The target is acyl-[acyl-carrier-protein]--UDP-N-acetylglucosamine O-acyltransferase from Rickettsia.

Target sequence: MAKTFVAEGDALVLLNQNEEAVDTYATAENIYWNNYKENMKNVYEISNMYFAAAKASCTLPKKFWYEKFHNNQIEQFGADHPNSIKILNLKCDGSN

Starting minibinder: MSVIERLRELAERAIEEAGTEEEKLERAREVVRDFARELRIPLSDGSIDFLGEILYVIILYAQGRISDEGFEELMRRLRELAEAEAEAAQ

Co-folded model of the target and the binder:
């Protein structure tokens, strides 16, 4: 169920519908963690979603979602995780 | 109704009418092409191909025809290919 929303977010990015993509990724995150957070064995899947979501968020005027996805990725997977570094390297925090 | 919900419904109807898996994928791509044209979203042929395949895989998964692991692998691979093509186009 959450995987379907991730895939739809990816499709929306290809359609250049980044605001809707971010909303869709946020929905996937909410379902994913509400339903599986205590017994998650596929945590790297959501990490890949966090990078995609942060990248899409970076195209938006307000950086709230970028910061939220970046912070959640770091909290769940650590700042040294490859995807945490990739999100940081988007340089969306106003340095661009 | 959201853009992706509308597109998924159109693709589901088109696929339901087709007989073979190859026909189903082609119809999904046609739906994407027509949808993008109607909304004036500029998509390359490659993006249309990826979107059609993404929609088809979503529909198969929703129908229980692809396992969780299979869906994850297919979507991961499609995302990697789309990113690689976008970088190559720079």
């Amino acid at each position: 169920m959450a995987k379907t929303f991730v895939a739809e977010g990816d499709a929306l990015v290809l359609l250049n519908q980044n605001e809707e993509a971010v909303d869709t990724y946020a929905t996937a995150e909410n379902i994913y963690w509400n339903n599986y957070k205590e017994n998650m064995k596929n945590v790297y899947e959501i990490s890949n979603m966090y990078f995609a979501a942060a990248k899409a968020s970076c195209t938006l005027p307000k950086k709230f979602w970028y910061e939220k996805f970046h912070n959640n990725q770091i909290e769940q997977f650590g700042a040294d995780h490859p995807n945490s570094i990739k999100i940081l390297n988007l340089k969306c925090d106003g340095s661009n | 109704m959201s853009v992706i919900e509308r597109l998924r419904e159109l693709a589901e109807r088109a696929i339901e009418e087709a007989g073979t898996e190859e026909e189903k994928l082609e119809r999904a791509r046609e739906v994407v092409r027509d949808f993008a044209r109607e909304l004036r979203i500029p998509l390359s042929d490659g993006s249309i191909d990826f979107l059609g395949e993404i929609l088809y895989v979503i529909i198969l998964y929703a129908q229980g025809r692809i396992s969780d692991e299979g869906f994850e692998e297919l979507m991961r691979r499609l995302r990697e290919l789309a990113e690689a093509e976008a970088e190559a186009a720079q």

Every structure and outcome here comes from computer prediction rather than measurement.

### Mutant 1: E72D

In binder helix 4, E72 lay against target K3 and the like-charged E45. E72D was a better predicted binder and became the running best. D72 stayed beside E45 but formed a salt bridge with K3. Binder I54 and Y61 gained contacts while V3 lost its own, so the benefit may have come from a shift in seating rather than the bridge itself.

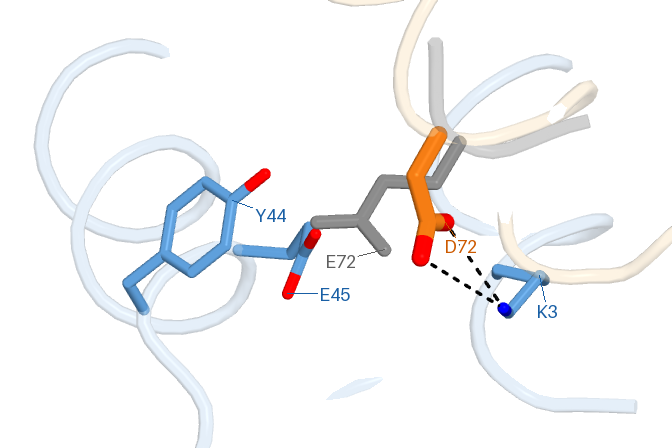
E72D with target K3, Y44 and E45, showing the old side chain in gray, the new one in orange and target residues in blue. Here and below, any dashes link polar atoms that lie close in one sampled model; some don't hold up in repeat predictions, and the text doesn't count them.

### Mutant 2: I58Q

Binder I58, in helix 3, packed against target A7 and E8. I58Q gave a far poorer predicted binder and was dropped. Glutamine traded that packing for a hydrogen bond to the target's T4 backbone, and binder I54 lost its contacts. The polar amide probably could not replace a snug nonpolar fit.

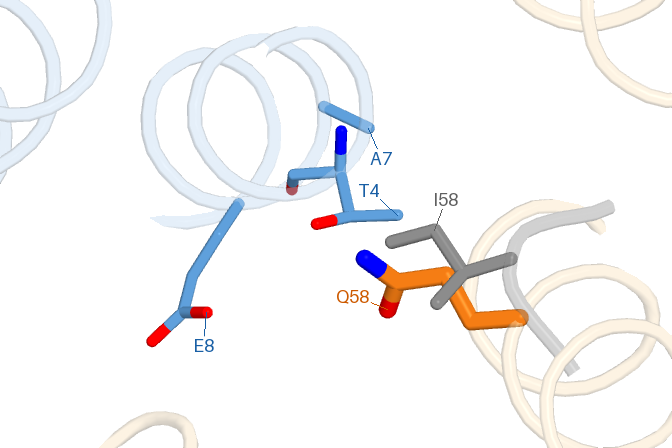
I58Q with target T4, A7 and E8.

### Mutant 3: L43Y and D68Q

The binder's loop residue L43 rested on target L15, while D68 in helix 4 grazed target K3. Together, L43Y and D68Q made a much poorer predicted binder. It could not be placed reliably on the target, so no contacts explain the loss, and neither substitution can be blamed alone.

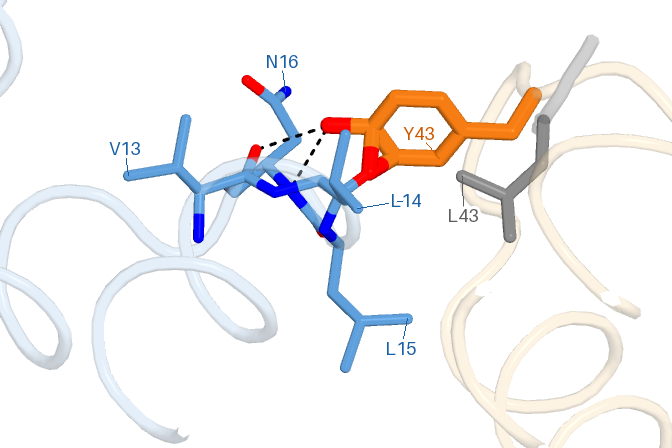
L43Y with target V13, L14, L15 and N16.

### Mutant 4: F50N

F50N replaced a ring in binder helix 3 that hardly reached target L14. The mutant was a far better predicted binder and was carried forward. N50 made equally little contact, but binder R79 gained a hydrogen bond to the target's N48 backbone, while I54 lost its packing. Removing a bulky, poorly used ring may have let the helices settle more favorably.

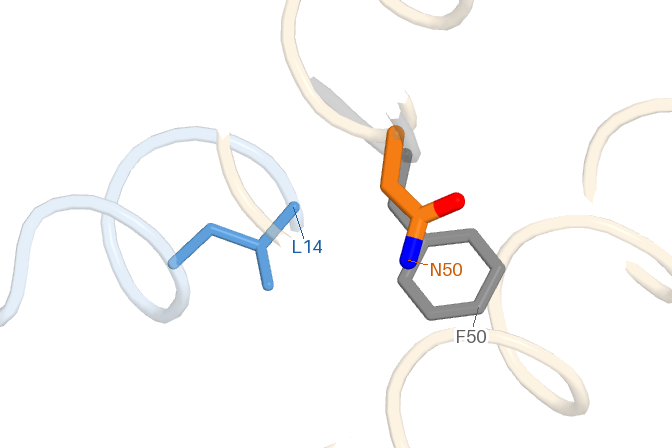
F50N beside target L14.

### Mutant 5: I4M and A82E

Binder I4, in helix 1, sat against target E8 and L12, and A82 in helix 4 skimmed target L14. Combining I4M with A82E produced a poorer predicted binder. M4 kept the same partners and E82 packed against L14, but binder R76 lost target Y44 and R79 lost its backbone hydrogen bond. A carboxylate beside leucine may be costly, though its effect was not isolated.

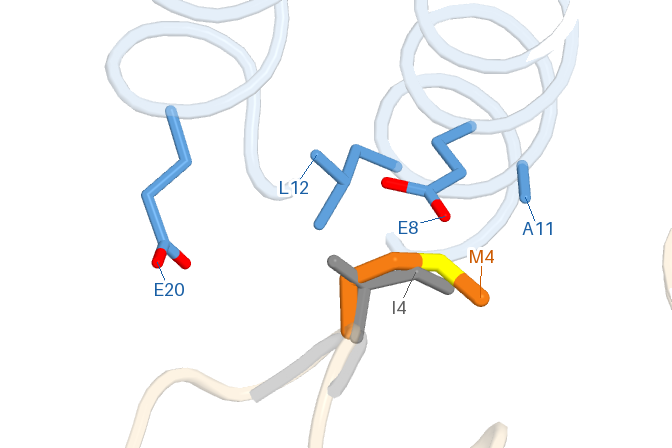
I4M with target E8, A11, L12 and E20.

### Mutant 6: L43W

In the running best, binder L43 only brushed target L14 and L15. L43W was a far poorer predicted binder. Tryptophan did pack against L15, but binder I41 lost its contact there, and R76 and R79 each lost an interaction. The large ring probably gained its place by disturbing the surrounding fit.

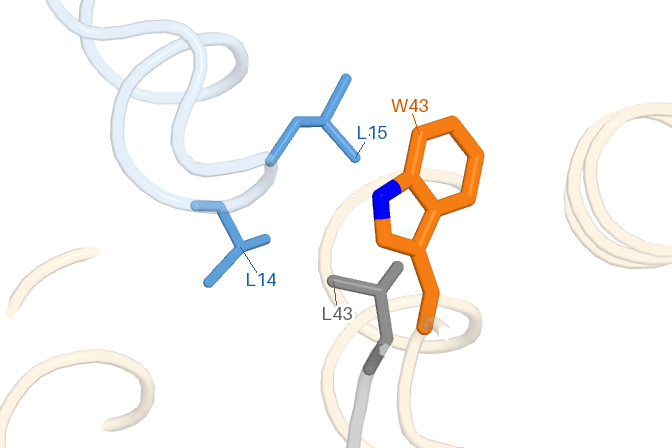
L43W with target L14 and L15.

### Mutant 7: I4R and Y61R

I4R and Y61R changed two binder residues, the first touching target E8 and L12 and the second, in helix 3, touching target M1. The result was a much poorer predicted binder, with no dependable bound arrangement. Putting charges in place of two packing residues is a plausible cause, but their shares cannot be separated.

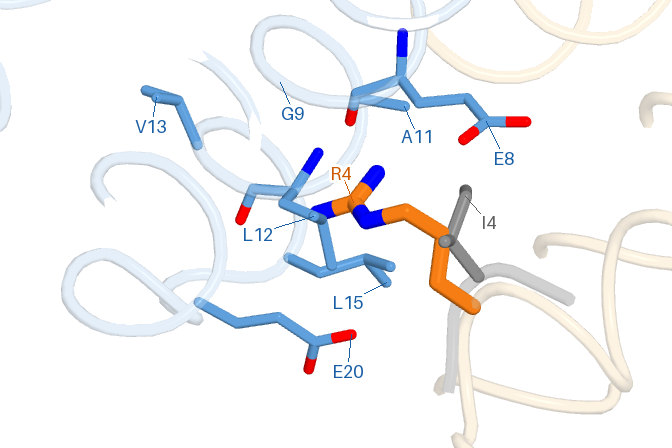
I4R, laid onto the earlier design's pose, with target E8, G9, A11, L12, V13, L15 and E20.

### Mutant 8: D72K and A82M

Binder D72 formed a salt bridge with target K3 and lay against E45, while A82 had only glancing contact with target L14. With D72K and A82M, the design became a far poorer predicted binder, and its placement was uncertain. Lysine might repel K3 despite the nearby E45, although the larger residue at 82 could also be responsible.

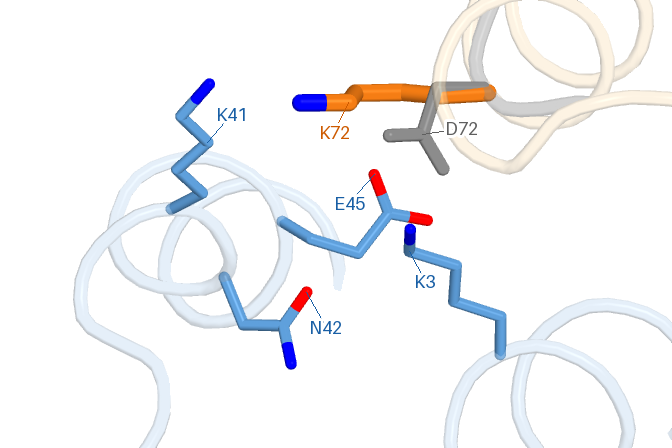
D72K with target K3, K41, N42 and E45.

### Mutant 9: L51V and A62E

In binder helix 3, L51 covered target A11, L14 and L15, whereas A62 had no consistent partner. L51V with A62E yielded a better predicted binder, and both joined the running best. V51 retained the same partners, and E62 just reached target T4. Binder V3, I4 and I54 gained contacts with target Q17, E20 and A7, respectively, though I41 and R79 each lost one. The smaller valine may have allowed closer seating, but the credit belongs to the pair.

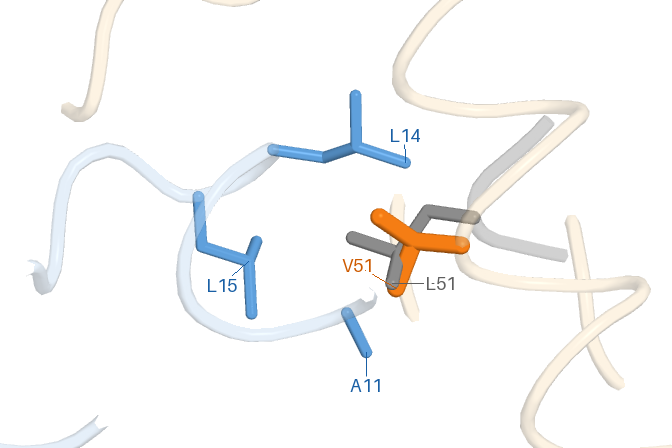
L51V with target A11, L14 and L15.

### Mutant 10: D68E

D68E lengthened a binder side chain that scarcely touched target K3. The mutant was neither a better nor a poorer predicted binder, so D68 stayed. E68 formed a salt bridge with K3 as binder Y61 lost its packing on that lysine, and the two changes may have cancelled.

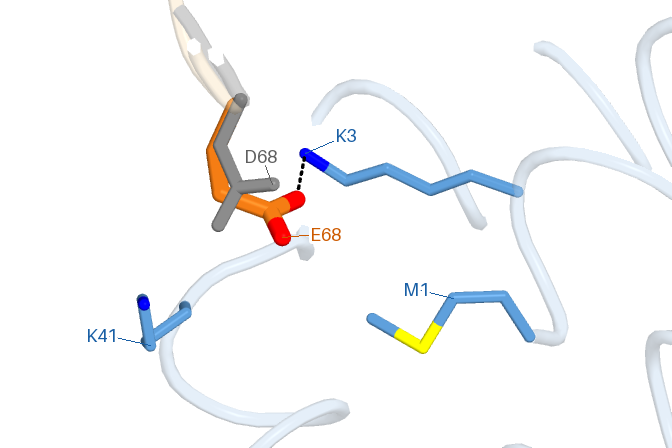
D68E with target M1, K3 and K41.

### Mutant 11: I54F

Binder I54, in helix 3, nestled against target A7, D10 and A11. I54F made a poorer predicted binder. The ring contacted D10, A11 and L14 but left A7, and binder V51 lost A11. Phenylalanine was probably too bulky for close packing over these alanines, and new polar contacts between binder D68 and target K3 did not compensate.

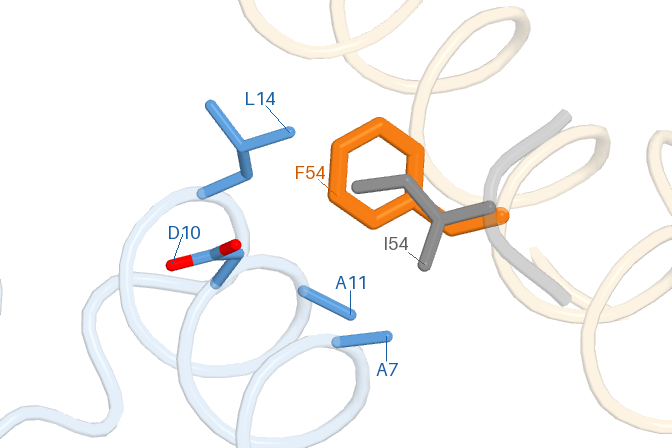
I54F with target A7, D10, A11 and L14.

### Mutant 12: D72E

D72E restored the starting residue where the binder's aspartate paired with target K3 and touched E45. Predicted binding was about the same, and D72 was retained. This time glutamate also formed the K3 salt bridge, which suggests that aspartate's earlier advantage depended on the surrounding sequence.

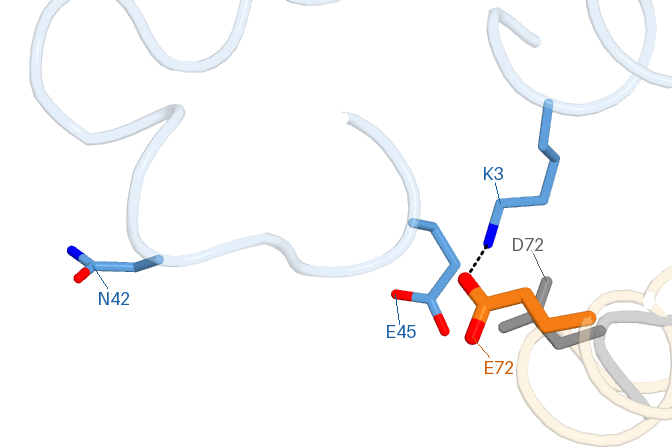
D72E with target K3, N42 and E45.

### Mutant 13: L43I and V51Y

Binder L43 and V51 both touched target L15, with V51 also covering A11 and L14. L43I plus V51Y gave a far poorer predicted binder, for which no trustworthy complex emerged. Tyrosine may have overfilled the space at 51, but a contribution from the loop substitution cannot be excluded.

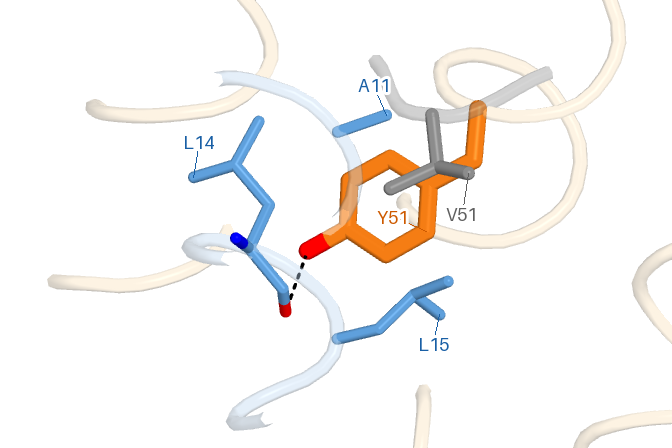
V51Y with target A11, L14 and L15.

### Mutant 14: N50M

Binder N50 sat at the very edge of target L14. N50M was a comparable predicted binder and was not carried forward. Methionine packed against L14, while binder D72 lost its packing on target E45. The cost of ordering a long, flexible side chain may have offset the new nonpolar contact.

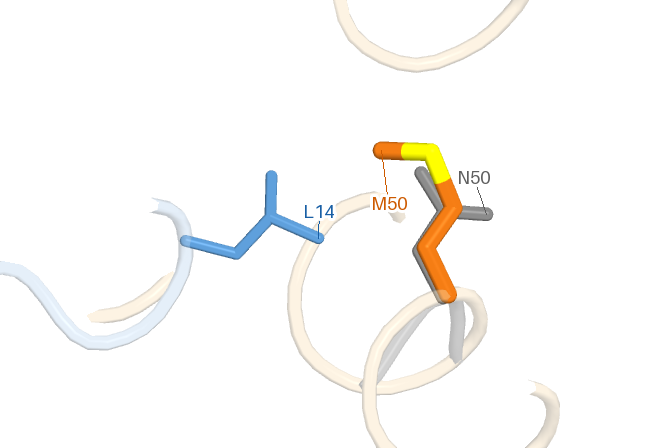
N50M beside target L14.

### Mutant 15: D72Q

D72Q removed the binder's negative charge next to target K3 and E45. Predicted binding was essentially unchanged, leaving the running best as it was. Q72 lay against both residues without a salt bridge. Losing attraction to K3 may have been balanced by losing repulsion from E45.

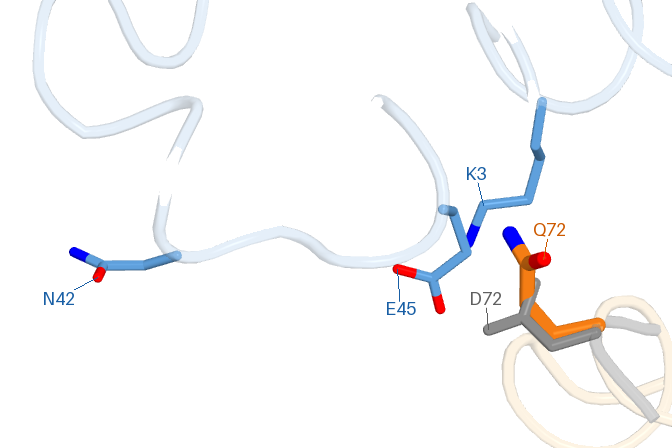
D72Q with target K3, N42 and E45.

### Mutant 16: I58Y

Binder I58 still rested on target A7 and E8. I58Y was a poorer predicted binder. Tyrosine packed against target T4 and E8 and hydrogen bonded to E8, but it gave up A7, and binder V3 and I4 lost contacts. As with glutamine, a hydrogen bond seemed a poor exchange for compact packing on A7.

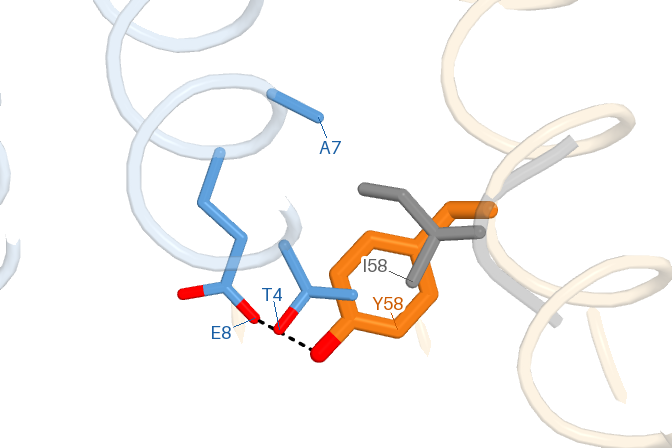
I58Y with target T4, A7 and E8.

### Mutant 17: N50I

N50I replaced the binder asparagine that only grazed target L14. This was a better predicted binder and became the running best. I50 packed against L14, and binder R79 regained its hydrogen bond to the target's N48 backbone. Since phenylalanine and methionine had not beaten asparagine, isoleucine's compact, branched shape probably mattered more than hydrophobicity alone.

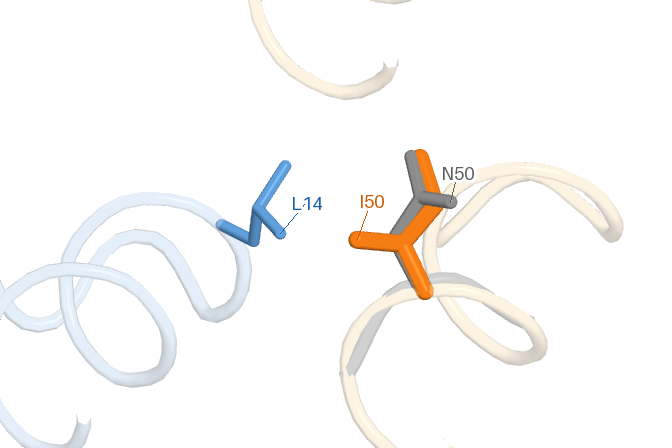
N50I beside target L14.

### Mutant 18: L7V

Binder L7, in helix 1, made marginal contact with target L15. L7V left predicted binding about level and was not kept. Valine had no persistent target contact, and binder V51 lost A11. Position 7 apparently contributed little directly to the interface.

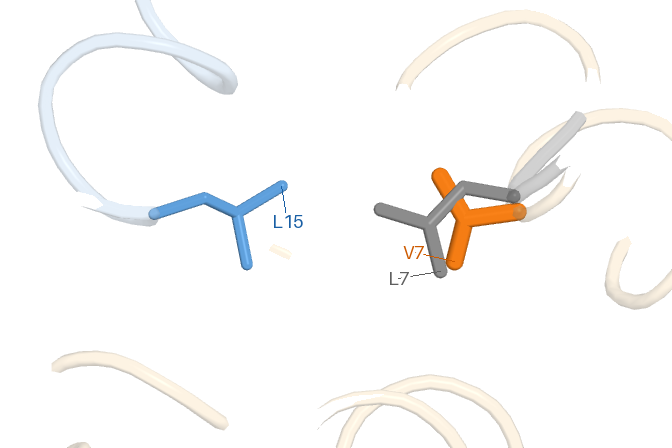
L7V beside target L15.

### Mutant 19: V51I

V51I added a carbon to the binder side chain covering target A11, L14 and L15. It was a similar predicted binder, so V51 remained. Isoleucine kept L14 and L15 but lost A11, suggesting that this site tolerates modest differences among aliphatic residues.

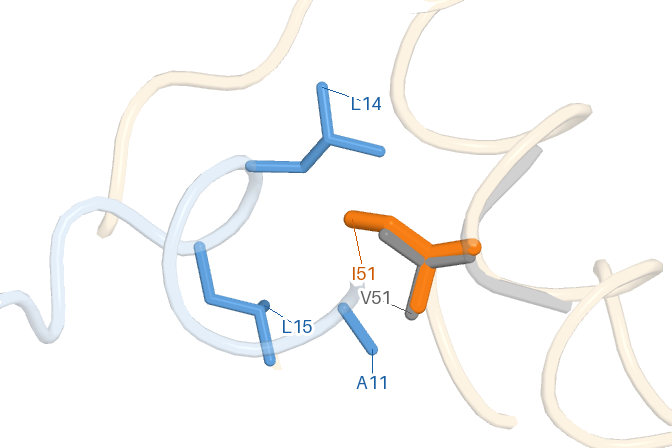
V51I with target A11, L14 and L15.

### The overall best and what the predictions favor

Mutant 17 was the overall best, differing from the start by F50I, L51V, A62E and E72D. It was a far better predicted binder than the starting design, with a confidently modelled interface.

Final sequence: MSVIERLRELAERAIEEAGTEEEKLERAREVVRDFARELRIPLSDGSIDIVGEILYVIILYEQGRISDEGFDELMRRLRELAEAEAEAAQ

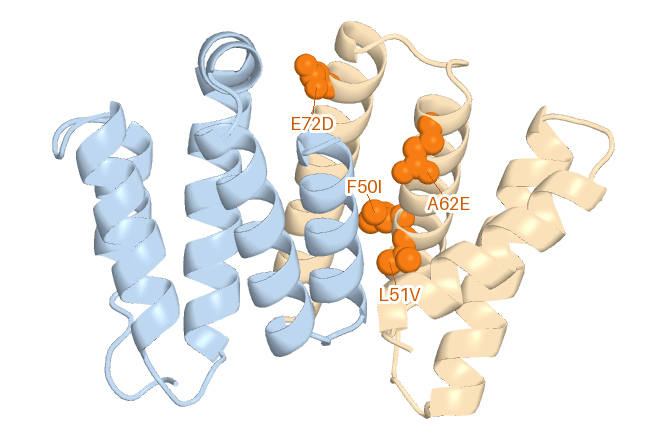
The final complex, with the target in pale blue, the binder in pale orange and the side chains that differ from the start as orange spheres.

The predictions favor compact, branched aliphatic side chains along binder helix 3, where I50, V51, I54 and I58 covered target A7, A11, L14 and L15. Binder L43 added packing on L15, while V3 and I4 lay against target L12 and made backbone hydrogen bonds to E20. At the other end, binder Y61 and F71 covered target K3 and T4, and M75 touched A7.

Around this nonpolar center, binder R8, D68, D72, R76 and R79 formed salt bridges with target E8, K41, K3, E45 and D10, respectively. The arginines were never varied, so their importance is inferred from contacts alone. Binder position 68 accepted either acid, and in the later background position 72 accepted aspartate, glutamate or glutamine.

The predictions argue against aromatic rings at binder positions 50, 54 and 58, tryptophan at 43 and glutamine at 58. Tyrosine at 43 or 51, arginine at 4 or 61 and lysine at 72 are suspect too, but appeared only in double mutants. Above all, the predictions favor preserving close packing over the target's alanines, even when a larger or more polar residue offers an extra hydrogen bond.